The target was an antibiotic biosynthesis monooxygenase from Hyphomicrobiales.

Target sequence: MRPFAVAVRFVLHAGQSAEFEPLIRQQAAQSLAEPGCLVFEIWQDPTRADEIFLWEVYESPEAFETHLKSDHFQRFDASVGGLVRTKSVETWNTALSFDRPESSETPDSDRSLS

Starting binder: HRRRRRRRRRLRRIRQILGRFLLRYLLRVRGRFRLVIDEDGIRVYFGDRTVEFDTDELFDRFYRYDDDDDYEVFFSRLIRRVFRRR

The two are predicted to dock like this:
Amino acid sequence: MRPFAVAVRFVLHAGQSAEFEPLIRQQAAQSLAEPGCLVFEIWQDPTRADEIFLWEVYESPEAFETHLKSDHFQRFDASVGGLVRTKSVETWNTALSFDRPESSETPDSDRSLS
Amino acid sequence: HRRRRRRRRRLRRIRQILGRFLLRYLLRVRGRFRLVIDEDGIRVYFGDRTVEFDTDELFDRFYRYDDDDDYEVFFSRLIRRVFRRR
Repeated sequence: MRPFAVAVRFVLHAGQSAEFEPLIRQQAAQSLAEPGCLVFEIWQDPTRADEIFLWEVYESPEAFETHLKSDHFQRFDASVGGLVRTKSVETWNTALSFDRPESSETPDSDRSLS
Repeated sequence: HRRRRRRRRRLRRIRQILGRFLLRYLLRVRGRFRLVIDEDGIRVYFGDRTVEFDTDELFDRFYRYDDDDDYEVFFSRLIRRVFRRR
């Protein structure tokens, strides 16, 4: 496994966080259902209410590409387009340490931890 | 007003599609990268380089395309030319 991390930042148009939140929560759940998605976290700083930060970790860059090709991601991306003023995506391809979380849907026996 | 909203929606769609193609292309480049999409366009940072796709240039070039299949061929060609030149 070569964990591949993705930091995503959204700056929303003013007042759009209430409409954005259910969409990103659904996207997080659908992403975590992907076998190659290990982490998908949604963060907000209450002093900057129109900013949302995502921390995502995938098993590999190929797993992230599968995510980008998925129907659920493309539908999410299209549905939030009018809510988002700025989107930033930053990748991290070298982990000095990473502990694989327990799978939420299937046992992880077919994905070796070694 | 309706024309301005339609143009804004078209530009947003173009930026989203190009952003997805850029992300997939950049996964094949060694190293870290950062991609920023806003109303001014798309900027990609990798290594000590920055590549920009200006919104007005994108609109002038691609405003007639209506579906992803048309965009895929043209964006793939555009991406290869831009990153090959560096």

All structures and binding outcomes here are computational estimates, and none has been measured.

The first design changed the binder by Q16->Y/L23->Y/R34->W/D38->Q and scored far below the starting sequence, which remained the working design. Y23 in the binder's first helix gained a hydrogen bond to target K87, and W34 in its first strand gained one to target S88. However, Y16 lost glutamine's hydrogen bond to the backbone of target D77, and binder R12 came away from target G81 and G82. The bulkier rings may have unsettled the helix.

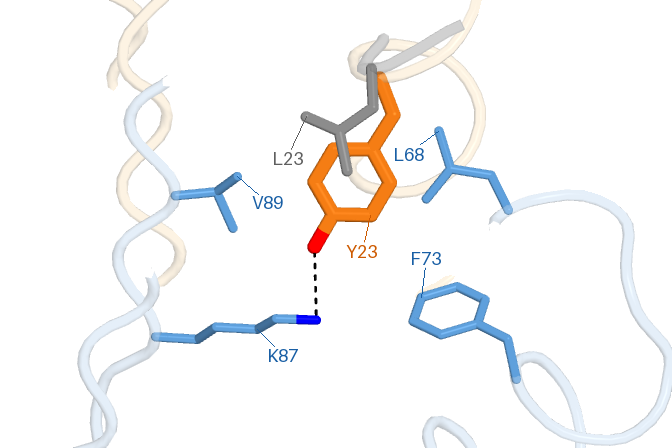
L23->Y, with the old side chain in gray, the new one in orange, and target L68, F73, K87 and V89 in blue. Only one of the repeated predictions is pictured each time, with dashes for its possible hydrogen bonds; the text goes by what most predictions agree on, which may be fewer bonds.

With R24->Y/I37->F, predicted binding improved, and this became the working design. On the helix, R24 had formed a salt bridge with target E65 but also sat near the positive charge of target K69. Tyrosine lay against that lysine, plausibly replacing repulsion with useful contact. On the strand, F37 kept the backbone hydrogen bond to target K87 and added packing there. Aromatic rings can suit lysine's long hydrocarbon stem, though either substitution could have supplied the gain.

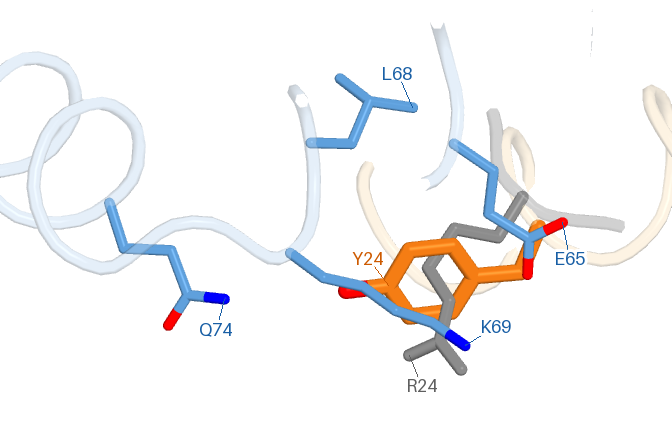
R24->Y beside target E65, L68, K69 and Q74.

L35->V/F37->E left predicted binding essentially unchanged and was not kept. Both strand positions retained their backbone hydrogen bonds, to target V89 and K87 respectively, although the ring's contact with K87 disappeared. Such bonds need no particular side chain, which may explain why this pair was tolerated.

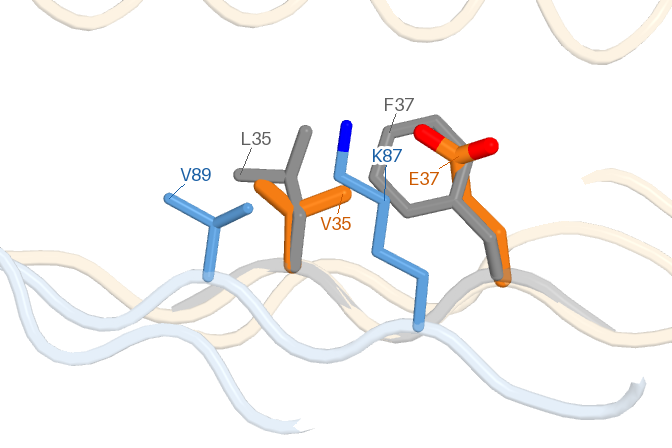
L35->V/F37->E with target K87 and V89.

Q16->H/R20->N/F33->L/F37->H was strongly disfavored by the calculation. H16 lost the hydrogen bond to target D77, and N20 touched target F73 where the working design's arginine had touched Q74. In the loop before the strand, L33 kept its backbone pairing with target T91 but lost a further hydrogen bond to it, while H37 no longer rested against target K87. The losses were too widespread to blame on one substitution.

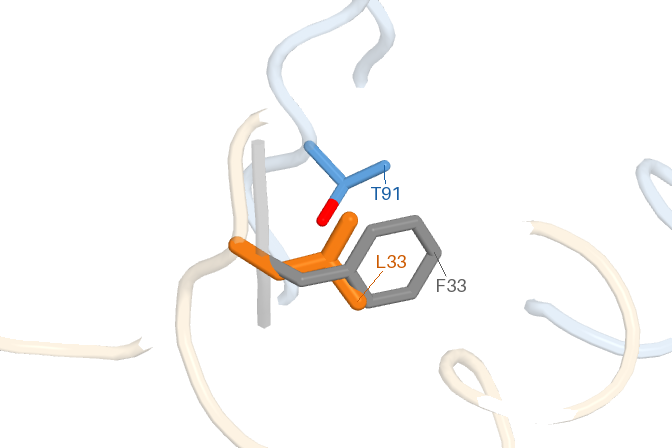
F33->L next to target T91.

Next came F33->I/R34->Y/L35->F/E39->L, which was predicted to weaken binding greatly. In the working design, F33, R34 and L35 ran along target T91, E90 and V89, while binder E39 only grazed target R85. The variant could not be placed reliably, so disruption of that strand pairing is only a possible explanation.

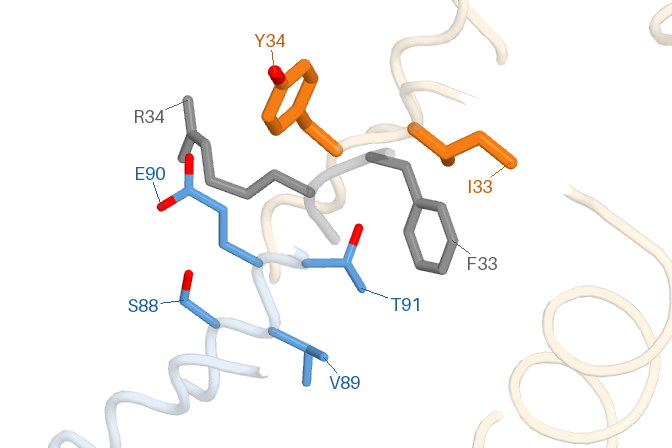
F33->I/R34->Y laid onto the working design's pose, with target S88, V89, E90 and T91.

R12->H/L23->F/F33->Y/R34->N scored far below the working design. It altered both the helix, where R12 had met target G81 and G82 and L23 had met target L68, and the stretch facing target T91 and E90. No dependable binding arrangement emerged to show which change mattered.

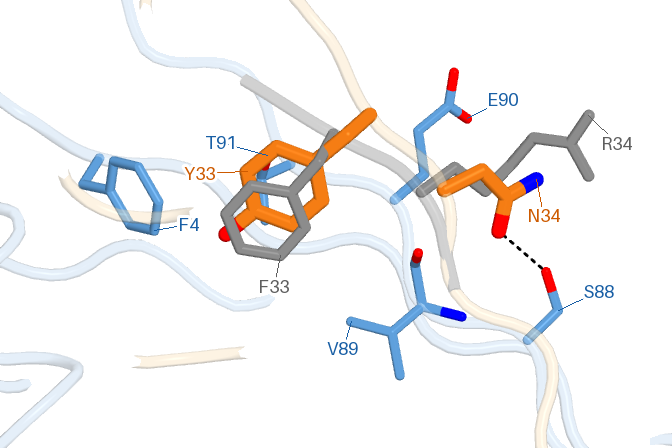
F33->Y/R34->N with target F4, S88, V89, E90 and T91.

The pair L27->Y/L35->R was predicted to destabilize the complex severely. On the helix, L27 had nestled among target F4, F64 and E65, while L35 had paired with target V89. The new contacts were uncertain, but a larger polar ring and a positive charge may be poor replacements for leucines near this mostly hydrophobic surface.

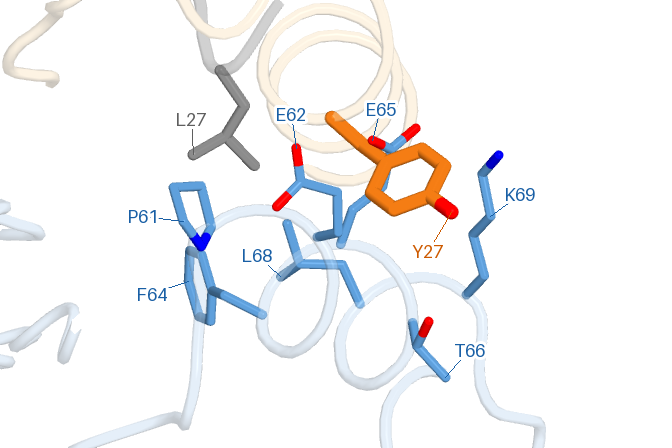
L27->Y superimposed on the working design's pose, near target residues including F64, E65 and L68.

After Q16->N/R28->A, predicted binding was sharply reduced. Asparagine is one carbon shorter than glutamine, and N16 no longer held on to target D77. Alanine removed the salt bridge from binder R28 to target E65, along with a possible repulsion from target K69. Neither new residue made steady contact, suggesting that the helix had lost support at separate points along its length.

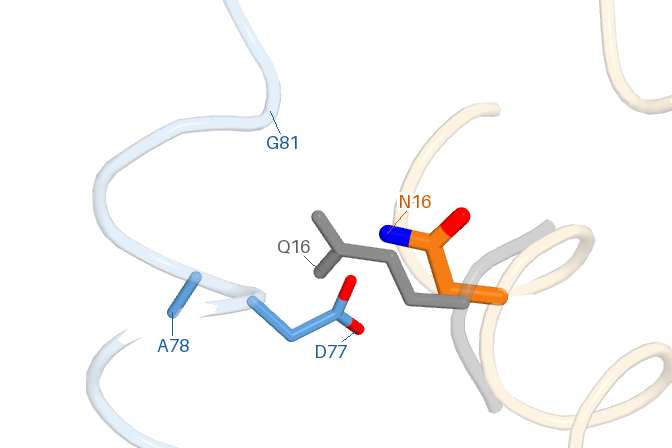
Q16->N alongside target D77, A78 and G81.

For L23->F/L27->E, the calculation strongly disfavored the result. The helix leucines had covered target L68, F4 and F64, and the variant had no trustworthy placement. Glutamate would bring a negative charge to that oily patch, close to the negative target E65, although crowding by the new phenylalanine could also have contributed.

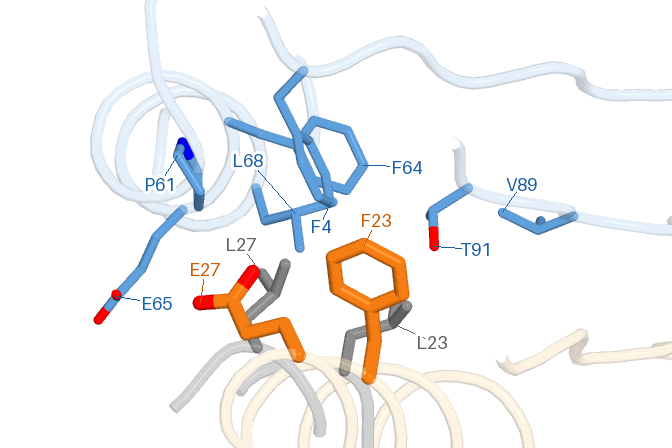
L23->F/L27->E with target residues including F4, F64, E65, L68 and V89.

R20->S/R34->H scored below the working design. The short serine gave up arginine's contact with target Q74. H34 stayed against target E90 and added a hydrogen bond to target S88, but an extra bond on the strand was not enough to make the pair favorable.

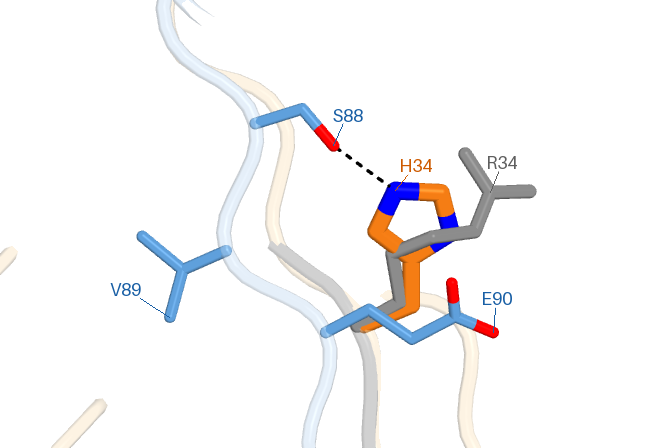
R34->H facing target S88, V89 and E90.

L27->F/G31->V/R34->H/L35->T was predicted to weaken binding substantially, and its position on the target was unresolved. Binder G31 had made a backbone hydrogen bond to target T91 from the loop, where valine may restrict shapes open to glycine. Phenylalanine might also have overfilled the space L27 occupied beside target F4 and F64.

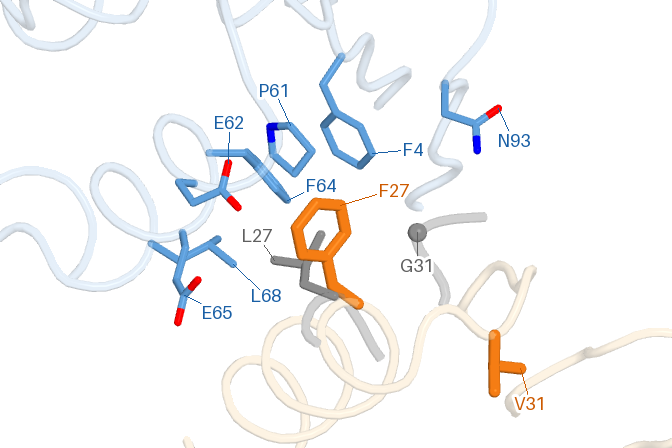
L27->F/G31->V among target residues including F4, F64, E65 and N93.

With Y24->W/F33->Y/V36->E/E39->T, predicted binding was greatly reduced. W24 leaned on target E65 instead of K69. Y33 stayed paired with target T91 but, like leucine earlier, lost the additional hydrogen bond to it. Binder positions 36 and 39 made only glancing contact before and after, so the aromatic replacements are plausible causes, though neither was tested alone.

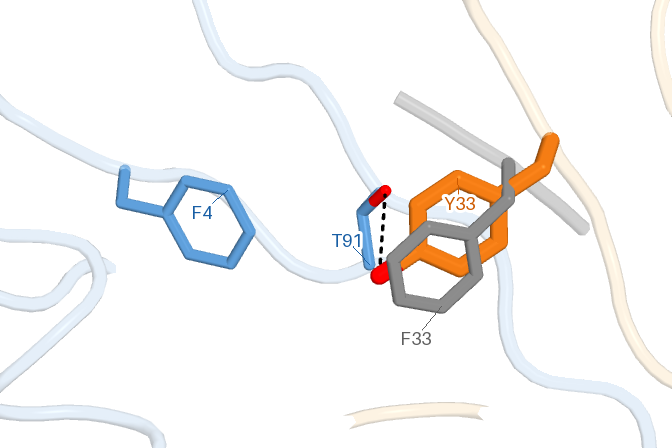
F33->Y with target F4 and T91.

G31->L/F33->M/F37->W/E39->D was heavily disfavored by the calculation. It replaced both loop residues that had hydrogen bonded to target T91 and enlarged the ring beside target K87. Without a reliable model of this complex, the contacts could not explain the drop.

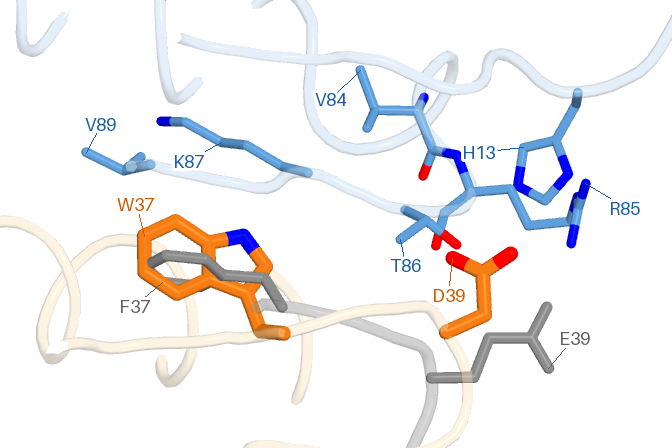
F37->W/E39->D laid over the working design's pose, with target residues including R85, T86 and K87.

Q16->R/L23->M/L35->V/D56->E was predicted to strengthen binding, and all four substitutions entered the working design. R16 gave up glutamine's hydrogen bond but lay along both target D77 and A78, placing a long, positive side chain near an acidic one. M23 touched target V89 as well as L68, perhaps because a flexible chain fits there more easily than a ring. V35 preserved the backbone pairing with target V89, and E56, in the binder's second helix, made no steady contact. The new contacts point toward positions 16 and 23 without isolating either.

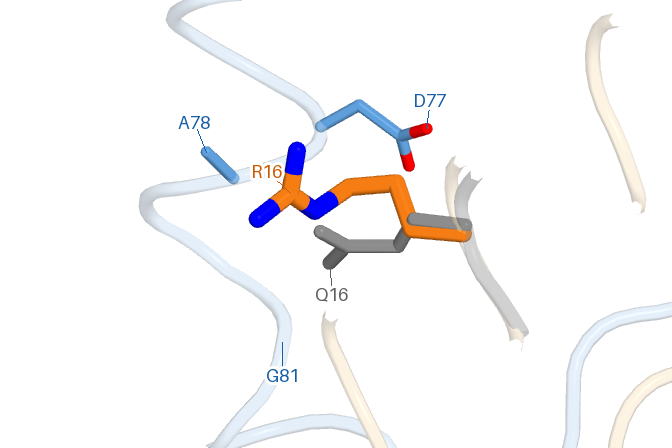
Q16->R beside target D77, A78 and G81.

M23->Y/L27->M/R32->E/E39->R scored far below this new working design. Binder M23 and L27 had covered the hydrophobic patch around target L68 and F64, and R32 in the loop had rested on target W92. The variant's placement was unreliable, leaving both a poorer helix fit and the charge reversals as possible reasons.

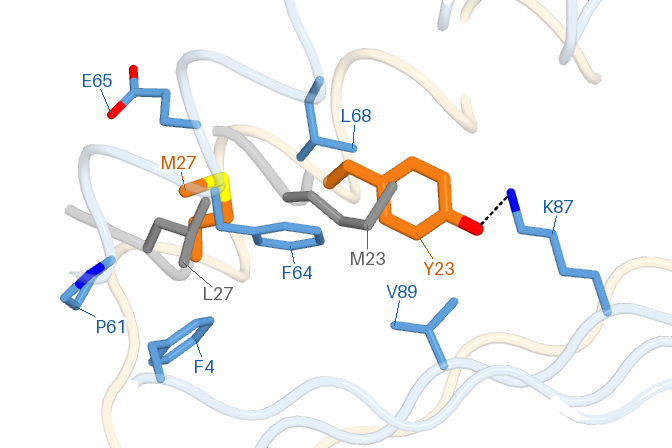
M23->Y/L27->M near target residues including F4, F64, L68 and V89.

R16->K/L27->F/R28->Y/F37->R was predicted to destabilize the complex markedly, and no convincing bound structure emerged. Tyrosine could not retain the salt bridge from binder R28 to target E65, and R37 would put a positive charge beside target K87. A ring at binder position 27 may again have been too bulky.

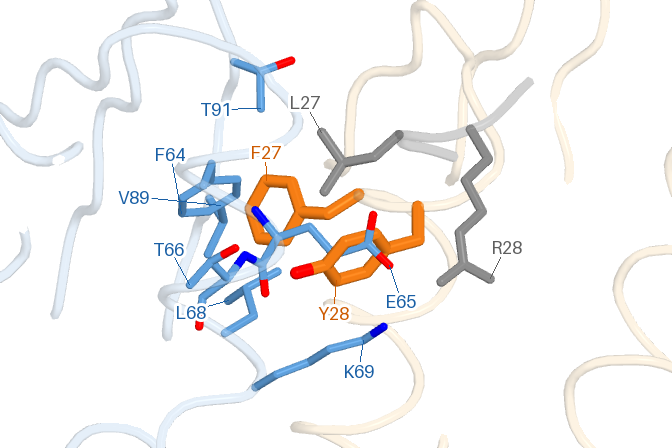
L27->F/R28->Y overlaid on the working design's pose, with target residues including F64, E65, L68 and K69.

The best design overall carried Q16->R/L23->M/R24->Y/L35->V/I37->F/D56->E and scored far above the starting binder, with a confidently predicted interface.

Final binder: HRRRRRRRRRLRRIRRILGRFLMYYLLRVRGRFRVVFDEDGIRVYFGDRTVEFDTEELFDRFYRYDDDDDYEVFFSRLIRRVFRRR

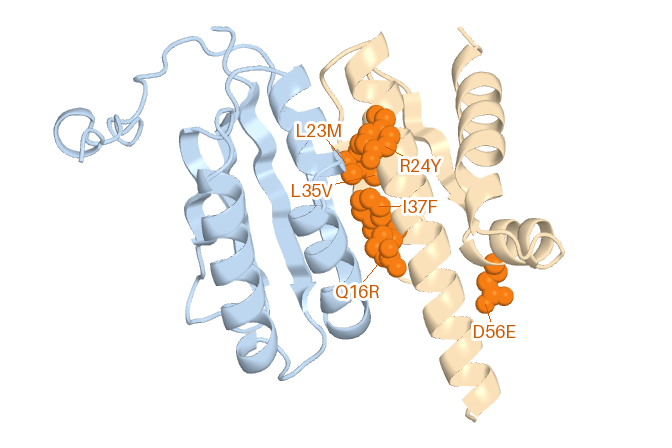
The whole final complex, with the target in pale blue, the binder in pale orange and side chains that differ from the start as orange spheres.

For this target, the predictions favored a binder that pairs its backbone with target K87, V89 and T91 and lays a helix over the neighboring hydrophobic patch. On that helix, they favored leucine at 27, methionine or leucine at 23, and tyrosine at 24 against target K69. Long arginines at binder positions 12, 16, 20 and 28 reached the surrounding surface, with R28 forming a salt bridge to target E65. In the binder's loop and strand, the preferred pattern was glycine at 31, phenylalanine at 33, arginines at 32 and 34, and valine or leucine at 35. Phenylalanine at 37 added packing, although glutamate was tolerated there alongside V35.

The calculation disfavored designs with rings at binder position 23, shortened side chains at 16 or 20, or any tested replacement of L27, G31 or F33. Those substitutions always came with others, so they are patterns to be wary of, with their individual effects still unknown.